Substitutions in a nanobody designed against an M48 family metallopeptidase

The target is an M48 family metallopeptidase from uncultured Alistipes sp., possibly a single domain of it: RAALPPQLDPREEREQTEALRRAAQADLPPRIERLARQKGLRYAGLTIRAARTKWGSCSGRNTISLNLYLMTLPEHLRDFVILHELCHTVHHDHSPRFHALLDRLTGGREKELARELKRFAIRG

The starting nanobody, numbered sequentially like the target, is: QVQLQESGGGLVQPGGSLRLSCAASGRTFISILLSWFRQAPGKEREFVAVAKIGDGKPFYADSVQGRFTVSRDDAKNTVYLQMNSLKPEDTAVYYCAILLYTPPPRLFFYWGQGTQVTVSS

All structures and outcomes here come from computational predictions, and no affinity has been measured.

The first mutant, Leu99→Ile in CDR3, leaves predicted affinity essentially unchanged. Both side chains rest against the target's Leu20, which suggests that this hydrophobic contact tolerates either branching pattern. The starting design remains the baseline.

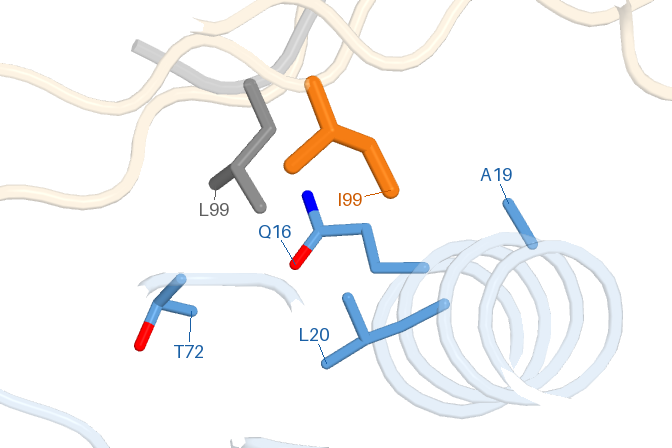
Leu99→Ile near target Gln16, Ala19, Leu20 and Thr72, with the old side chain gray, the new one orange and target residues blue. The close-ups each come from a single predicted structure, whose polar contacts are dashed; only those that persist from model to model count as bonds in the text.

With Leu33→Asp in CDR1, predicted affinity falls sharply. The leucine covers target Ala19 and Leu20, whereas the mutant has no reliably modelled binding position. Burying a carboxylate against these nonpolar residues would probably cost hydration with little in return. The baseline keeps Leu33.

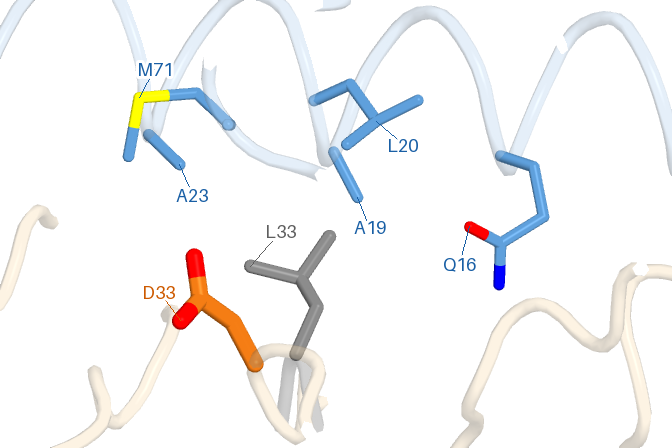
Leu33→Asp, overlaid on the baseline pose, near target Ala19, Leu20 and Ala23.

Ser35→Asn/Asp55→Tyr is a much poorer predicted binder and is dropped. In the baseline, Ser35 of CDR1 grazes target Ala19, while Asp55 of CDR2 forms a salt bridge with target Arg31 despite the like charges of Asp27 and Glu75 nearby. The mutant cannot be placed with confidence. Removing the salt bridge or crowding position 35 could be responsible.

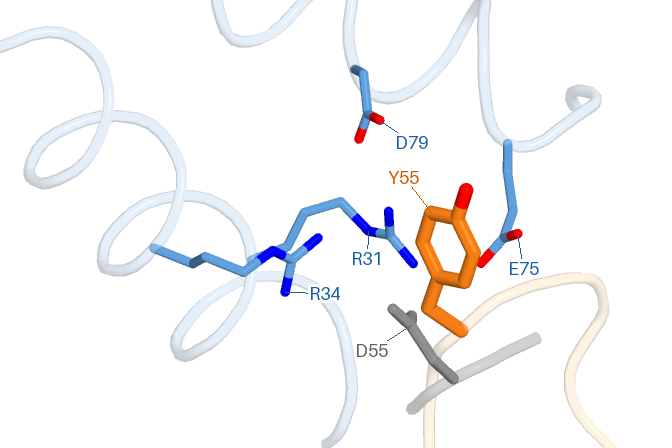
Asp55→Tyr with target Arg31, Arg34, Glu75 and Asp79.

Phe59→Leu/Phe109→Asp is predicted to bind far worse, and both phenylalanines stay. Phe59 in CDR2 lies against target Arg22 and Ala26, and Phe109 in CDR3 against target Gln16. Flat rings can cover the aliphatic stretches of long polar side chains, and losing either ring might explain why the mutant's placement is uncertain.

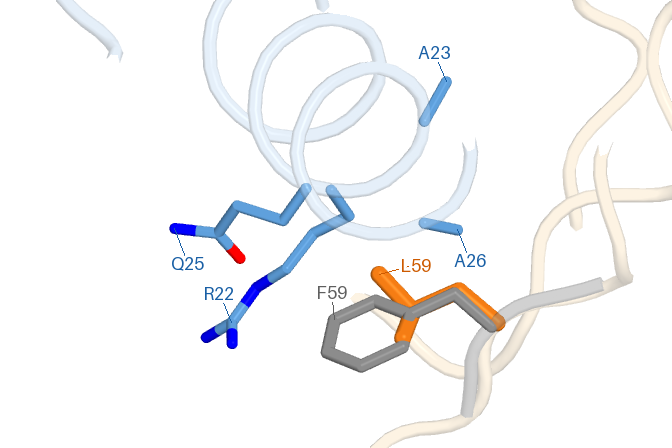
Phe59→Leu, overlaid on the baseline pose, near target Arg22, Gln25 and Ala26.

Pro58→Arg in CDR2 makes no appreciable difference to predicted affinity. The proline only skims target Ala26, and the arginine finds no lasting partner. Elsewhere, binder Leu99 picks up target Gln16 and binder Leu107 picks up Tyr69. Binder Asp55 escapes the like charge of Glu75, but Lys52 approaches that of Arg78. These shifts bring no net benefit, so the baseline stands.

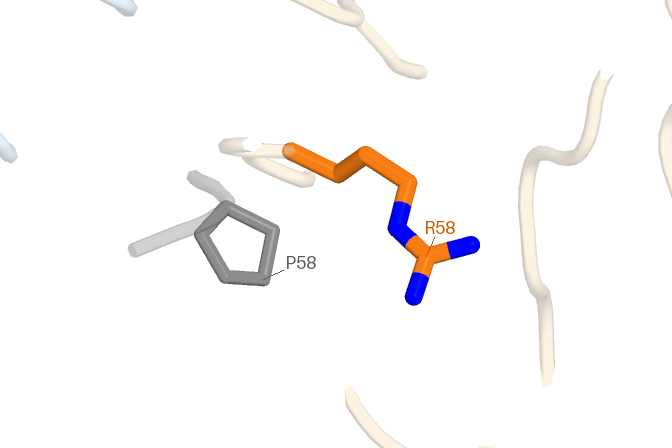
Pro58→Arg, with no target residue close enough to be drawn.

For Leu107→Lys in CDR3, predicted affinity decreases steeply. The leucine nestles against Thr72, Arg123 and Gly124 of the target, and the lysine mutant yields no dependable pose. The likely cost is a lost nonpolar contact, perhaps compounded by a positive charge beside Arg123. Lysine is not kept.

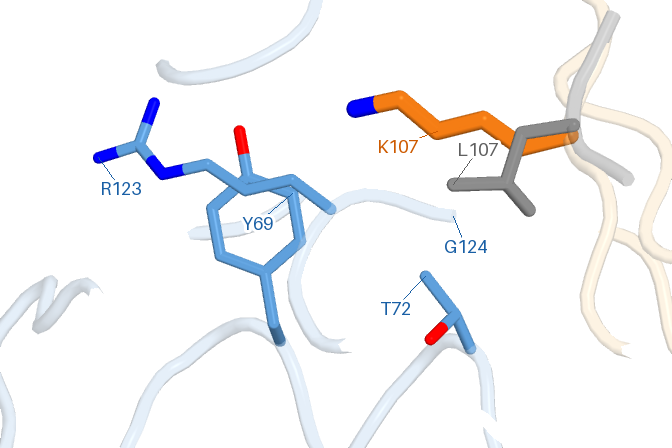
Leu107→Lys, overlaid on the baseline pose, among target Tyr69, Thr72, Arg123 and Gly124.

Leu107→Asn is also a poorer predicted binder than the baseline, though the loss is less severe. Again the complex is poorly defined. Asparagine is neutral and close to leucine in size, so charge repulsion cannot be the whole story at this position. The site seems to prefer a hydrophobic side chain, and leucine stays.

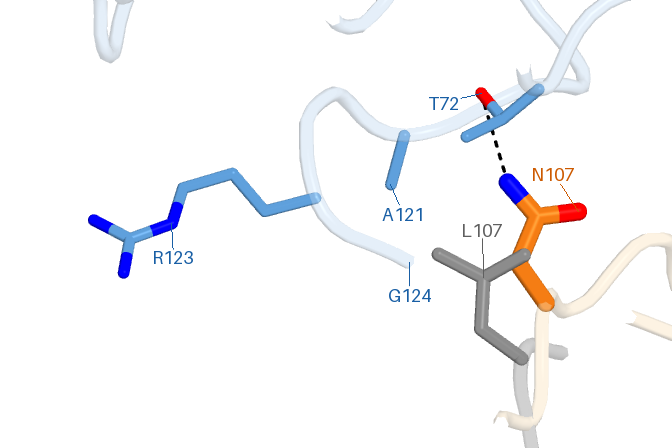
Leu107→Asn beside target Thr72, Ala121, Arg123 and Gly124.

Ser35→Arg/Ile53→Leu brings a large decrease in predicted affinity and is set aside. It puts a long, charged side chain where serine sits by target Ala19, and reshapes the CDR2 residue that leans on target Met71. The arginine looks like the more disruptive substitution, but with two changes and no trustworthy pose, that remains a guess.

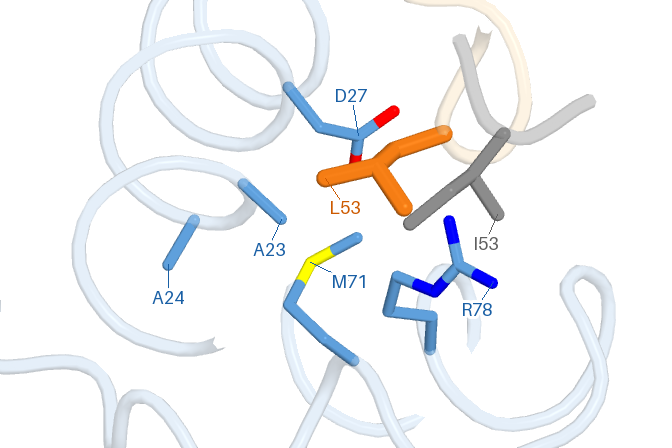
Ile53→Leu, overlaid on the baseline pose, near target Ala23, Asp27, Met71 and Arg78.

The single mutant Phe109→Val is predicted to bind much worse, so the baseline is unchanged. Its binding position is unresolved, but valine is probably too short to replace the ring along target Gln16. Hydrophobicity alone appears insufficient here, and removing this ring could also account for the earlier loss with Phe59→Leu/Phe109→Asp.

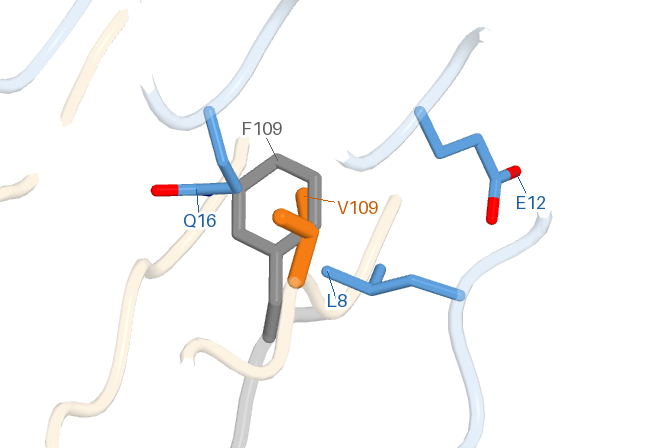
Phe109→Val, overlaid on the baseline pose, near target Leu8, Glu12 and Gln16.

With Tyr101→Val in CDR3, predicted affinity holds about level. Tyrosine lies against target Phe120, while valine gives up that contact and merely brushes Thr72. Binder Asp55 gains a backbone hydrogen bond to target Glu75. Either the aromatic contact contributes little or the new bond offsets its loss. The baseline retains tyrosine.

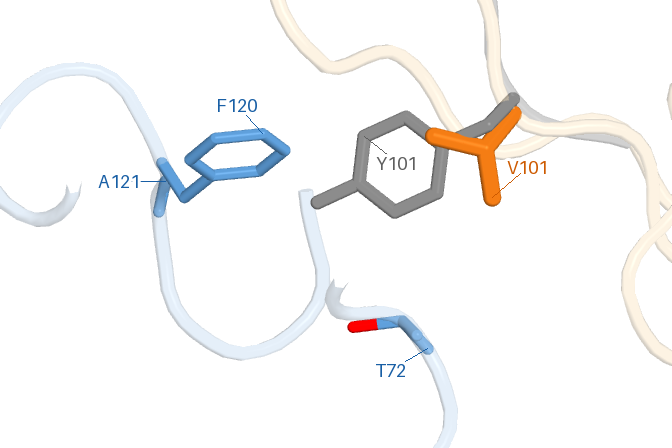
Tyr101→Val with target Thr72, Phe120 and Ala121.

Predicted affinity falls a long way for Gly54→Lys/Phe109→Gln, which is discarded. Gly54 in CDR2 sits just within reach of target Glu75, but no convincing pose emerges to show whether lysine pairs with it. The result fits a need for the Phe109 ring against target Gln16, although the lysine's share is unknown.

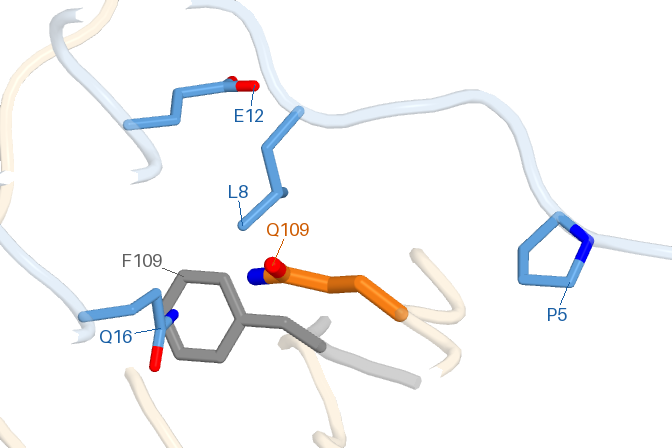
Phe109→Gln near target Pro5, Leu8, Glu12 and Gln16.

Ser35→Glu/Ile53→Val is predicted to bind worse than the baseline and is not carried forward. Glutamate adds bulk and charge next to target Ala19, and valine shortens the side chain that meets target Met71. Either could weaken the fit, and the model is too uncertain to distinguish them.

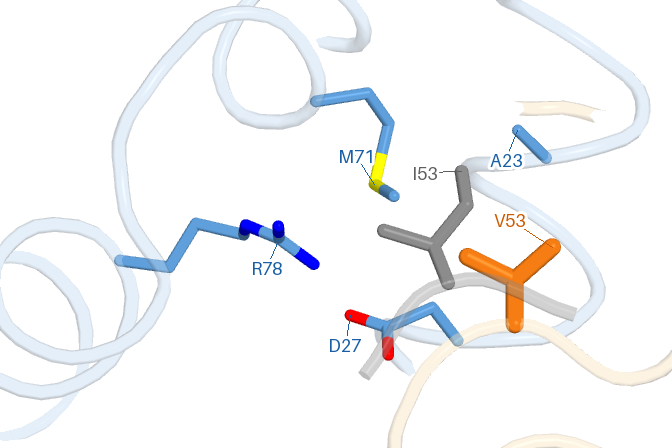
Ile53→Val near target Ala23, Asp27, Met71 and Arg78.

Ser35→Glu/Ile98→Met is a far poorer predicted binder, again without a well-defined complex, and is dropped. Ile98 in CDR3 has no persistent target contact, so the contacts do not explain why this pair fares worse than the previous one. Asparagine, arginine and glutamate at position 35 have all accompanied losses, hinting at limited room by target Ala19, but none is tested alone.

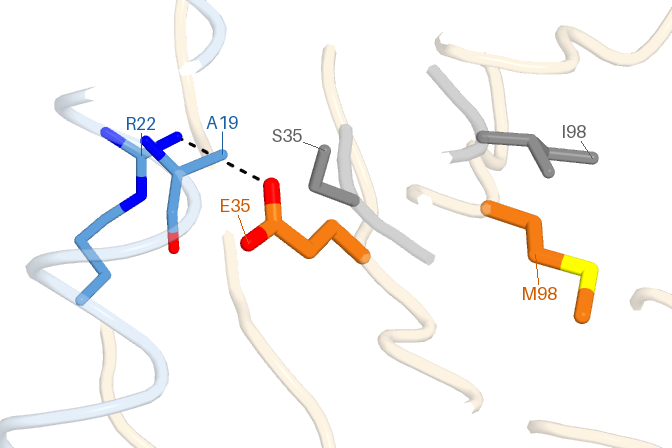
Ser35→Glu/Ile98→Met with target Ala19 and Arg22.

Leu33→Gln causes a large fall in predicted affinity. The leucine's contact with target Ala19 and Leu20 gives way to an uncertain pose. Since a neutral amide is poorly tolerated here, as aspartate is, the problem is probably polarity in general against this nonpolar face of the helix. Leu33 stays.

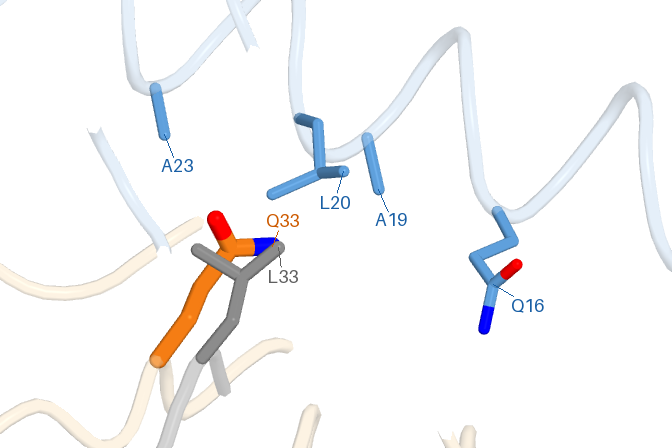
Leu33→Gln near target Gln16, Ala19, Leu20 and Ala23.

Val50→Leu/Tyr101→Leu is predicted to bind far worse and does not replace the baseline. Val50 in CDR2 fits against target Arg22 and Ala23, and Tyr101 against target Phe120. The mutant has no settled placement. Because position 101 accepts valine, crowding at position 50 is the likelier cause, though leucine at 101 is not cleared.

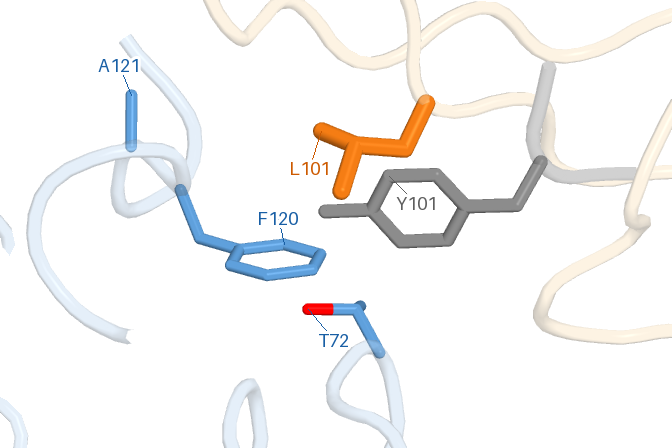
Tyr101→Leu with target Thr72, Phe120 and Ala121.

With Gly56→Leu/Ala97→Glu, predicted affinity decreases greatly, and neither substitution is kept. Gly56 in CDR2 lightly contacts target Asp27, while Ala97 at the base of CDR3 has no regular target partner. Leucine might strain the loop, or glutamate might disturb the nanobody's own packing, but no reliable pose is available to tell.

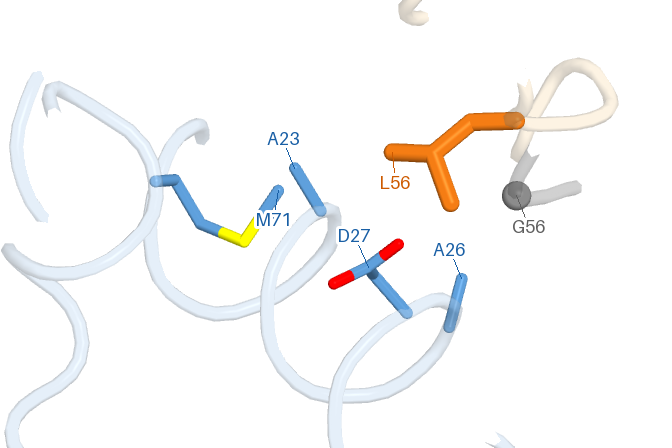
Gly56→Leu near target Ala23, Ala26, Asp27 and Met71.

For Gly54→Asp/Pro105→Gly, predicted affinity increases. Both positions contact the target only lightly: position 54 moves from Glu75 to Arg78, and position 105, in CDR3, from Arg119 to Gly124. The whole nanobody shifts, so that its Leu33 gains target Ala23 and its Lys52 gains Met71, while framework Phe37 loses Ala19. Lys52 also nears the like charge of target Arg78. Aspartate may ease that repulsion and glycine may let CDR3 resettle, but neither can be credited separately. This mutant becomes the baseline.

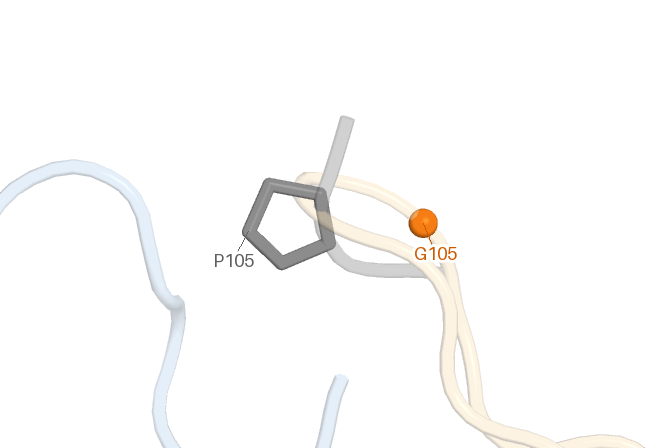
Pro105→Gly, with the old binder overlaid on the new pose and no target residue close enough to be drawn.

Adding Tyr101→Arg to the new baseline gives a better predicted binder. The tyrosine simply rests on target Phe120. Arginine keeps that contact, lies along Thr72, and hydrogen bonds to the Thr72 side chain and the backbones of Thr72, Ala121 and Ile122. Its long stem and multiple hydrogen-bond donors probably let it satisfy carbonyls that tyrosine or valine cannot. Binder Ser31 also gains a hydrogen bond to the target's Thr72 backbone, Asp55 settles against Glu75, and Phe109 trades Ala19 for Leu8. The substitution is kept.

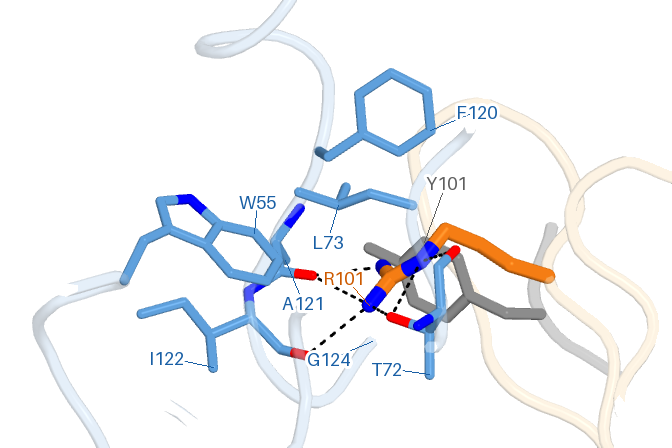
Tyr101→Arg among target Trp55, Thr72, Phe120, Ala121 and Ile122.

The best design overall carries Gly54→Asp/Tyr101→Arg/Pro105→Gly and is predicted to bind far better than the start, with moderate confidence in its modelled interface. Its sequence is: QVQLQESGGGLVQPGGSLRLSCAASGRTFISILLSWFRQAPGKEREFVAVAKIDDGKPFYADSVQGRFTVSRDDAKNTVYLQMNSLKPEDTAVYYCAILLRTPPGRLFFYWGQGTQVTVSS

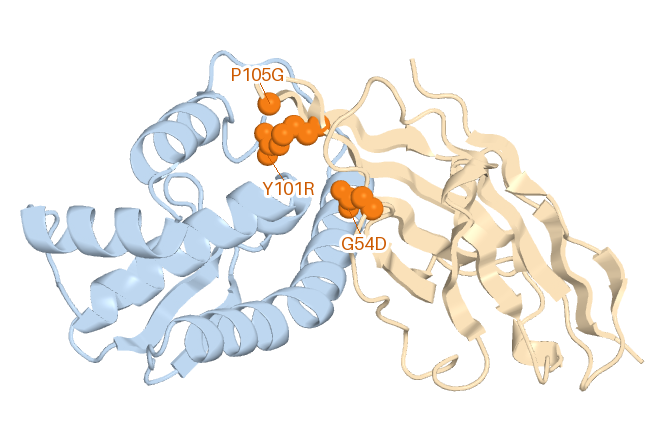
The final complex, with the target pale blue, the binder pale orange and the substituted side chains as orange spheres.

Against this target, the predictions favor nonpolar cover for the helix running from Glu15 to Ala26. The clearest needs are a hydrophobic residue such as binder Leu33 over target Leu20 and Ala23, and a large side chain such as the ring of Phe109 along Gln16 and Leu8. Position 99 accepts leucine or isoleucine. Binder Val50 and Phe59 cover target Arg22 and its neighbors, though neither is varied alone. Framework Phe37, Phe47 and Trp111 extend the contact, and Arg45 forms a salt bridge with target Glu15, all untested by substitution.

Around target Thr72 and the C-terminal loop, the predictions favor a hydrophobic leucine at binder position 107 and an arginine at 101 that can hydrogen bond to the target's backbone. Asp54 and Gly105 are favored as a pair, and in the final model binder Asp55 forms its salt bridge with target Arg78. The substitutions to avoid are polar or charged residues at 33 and 107, loss of the ring at 109 and, more tentatively, added bulk at 35 and 50.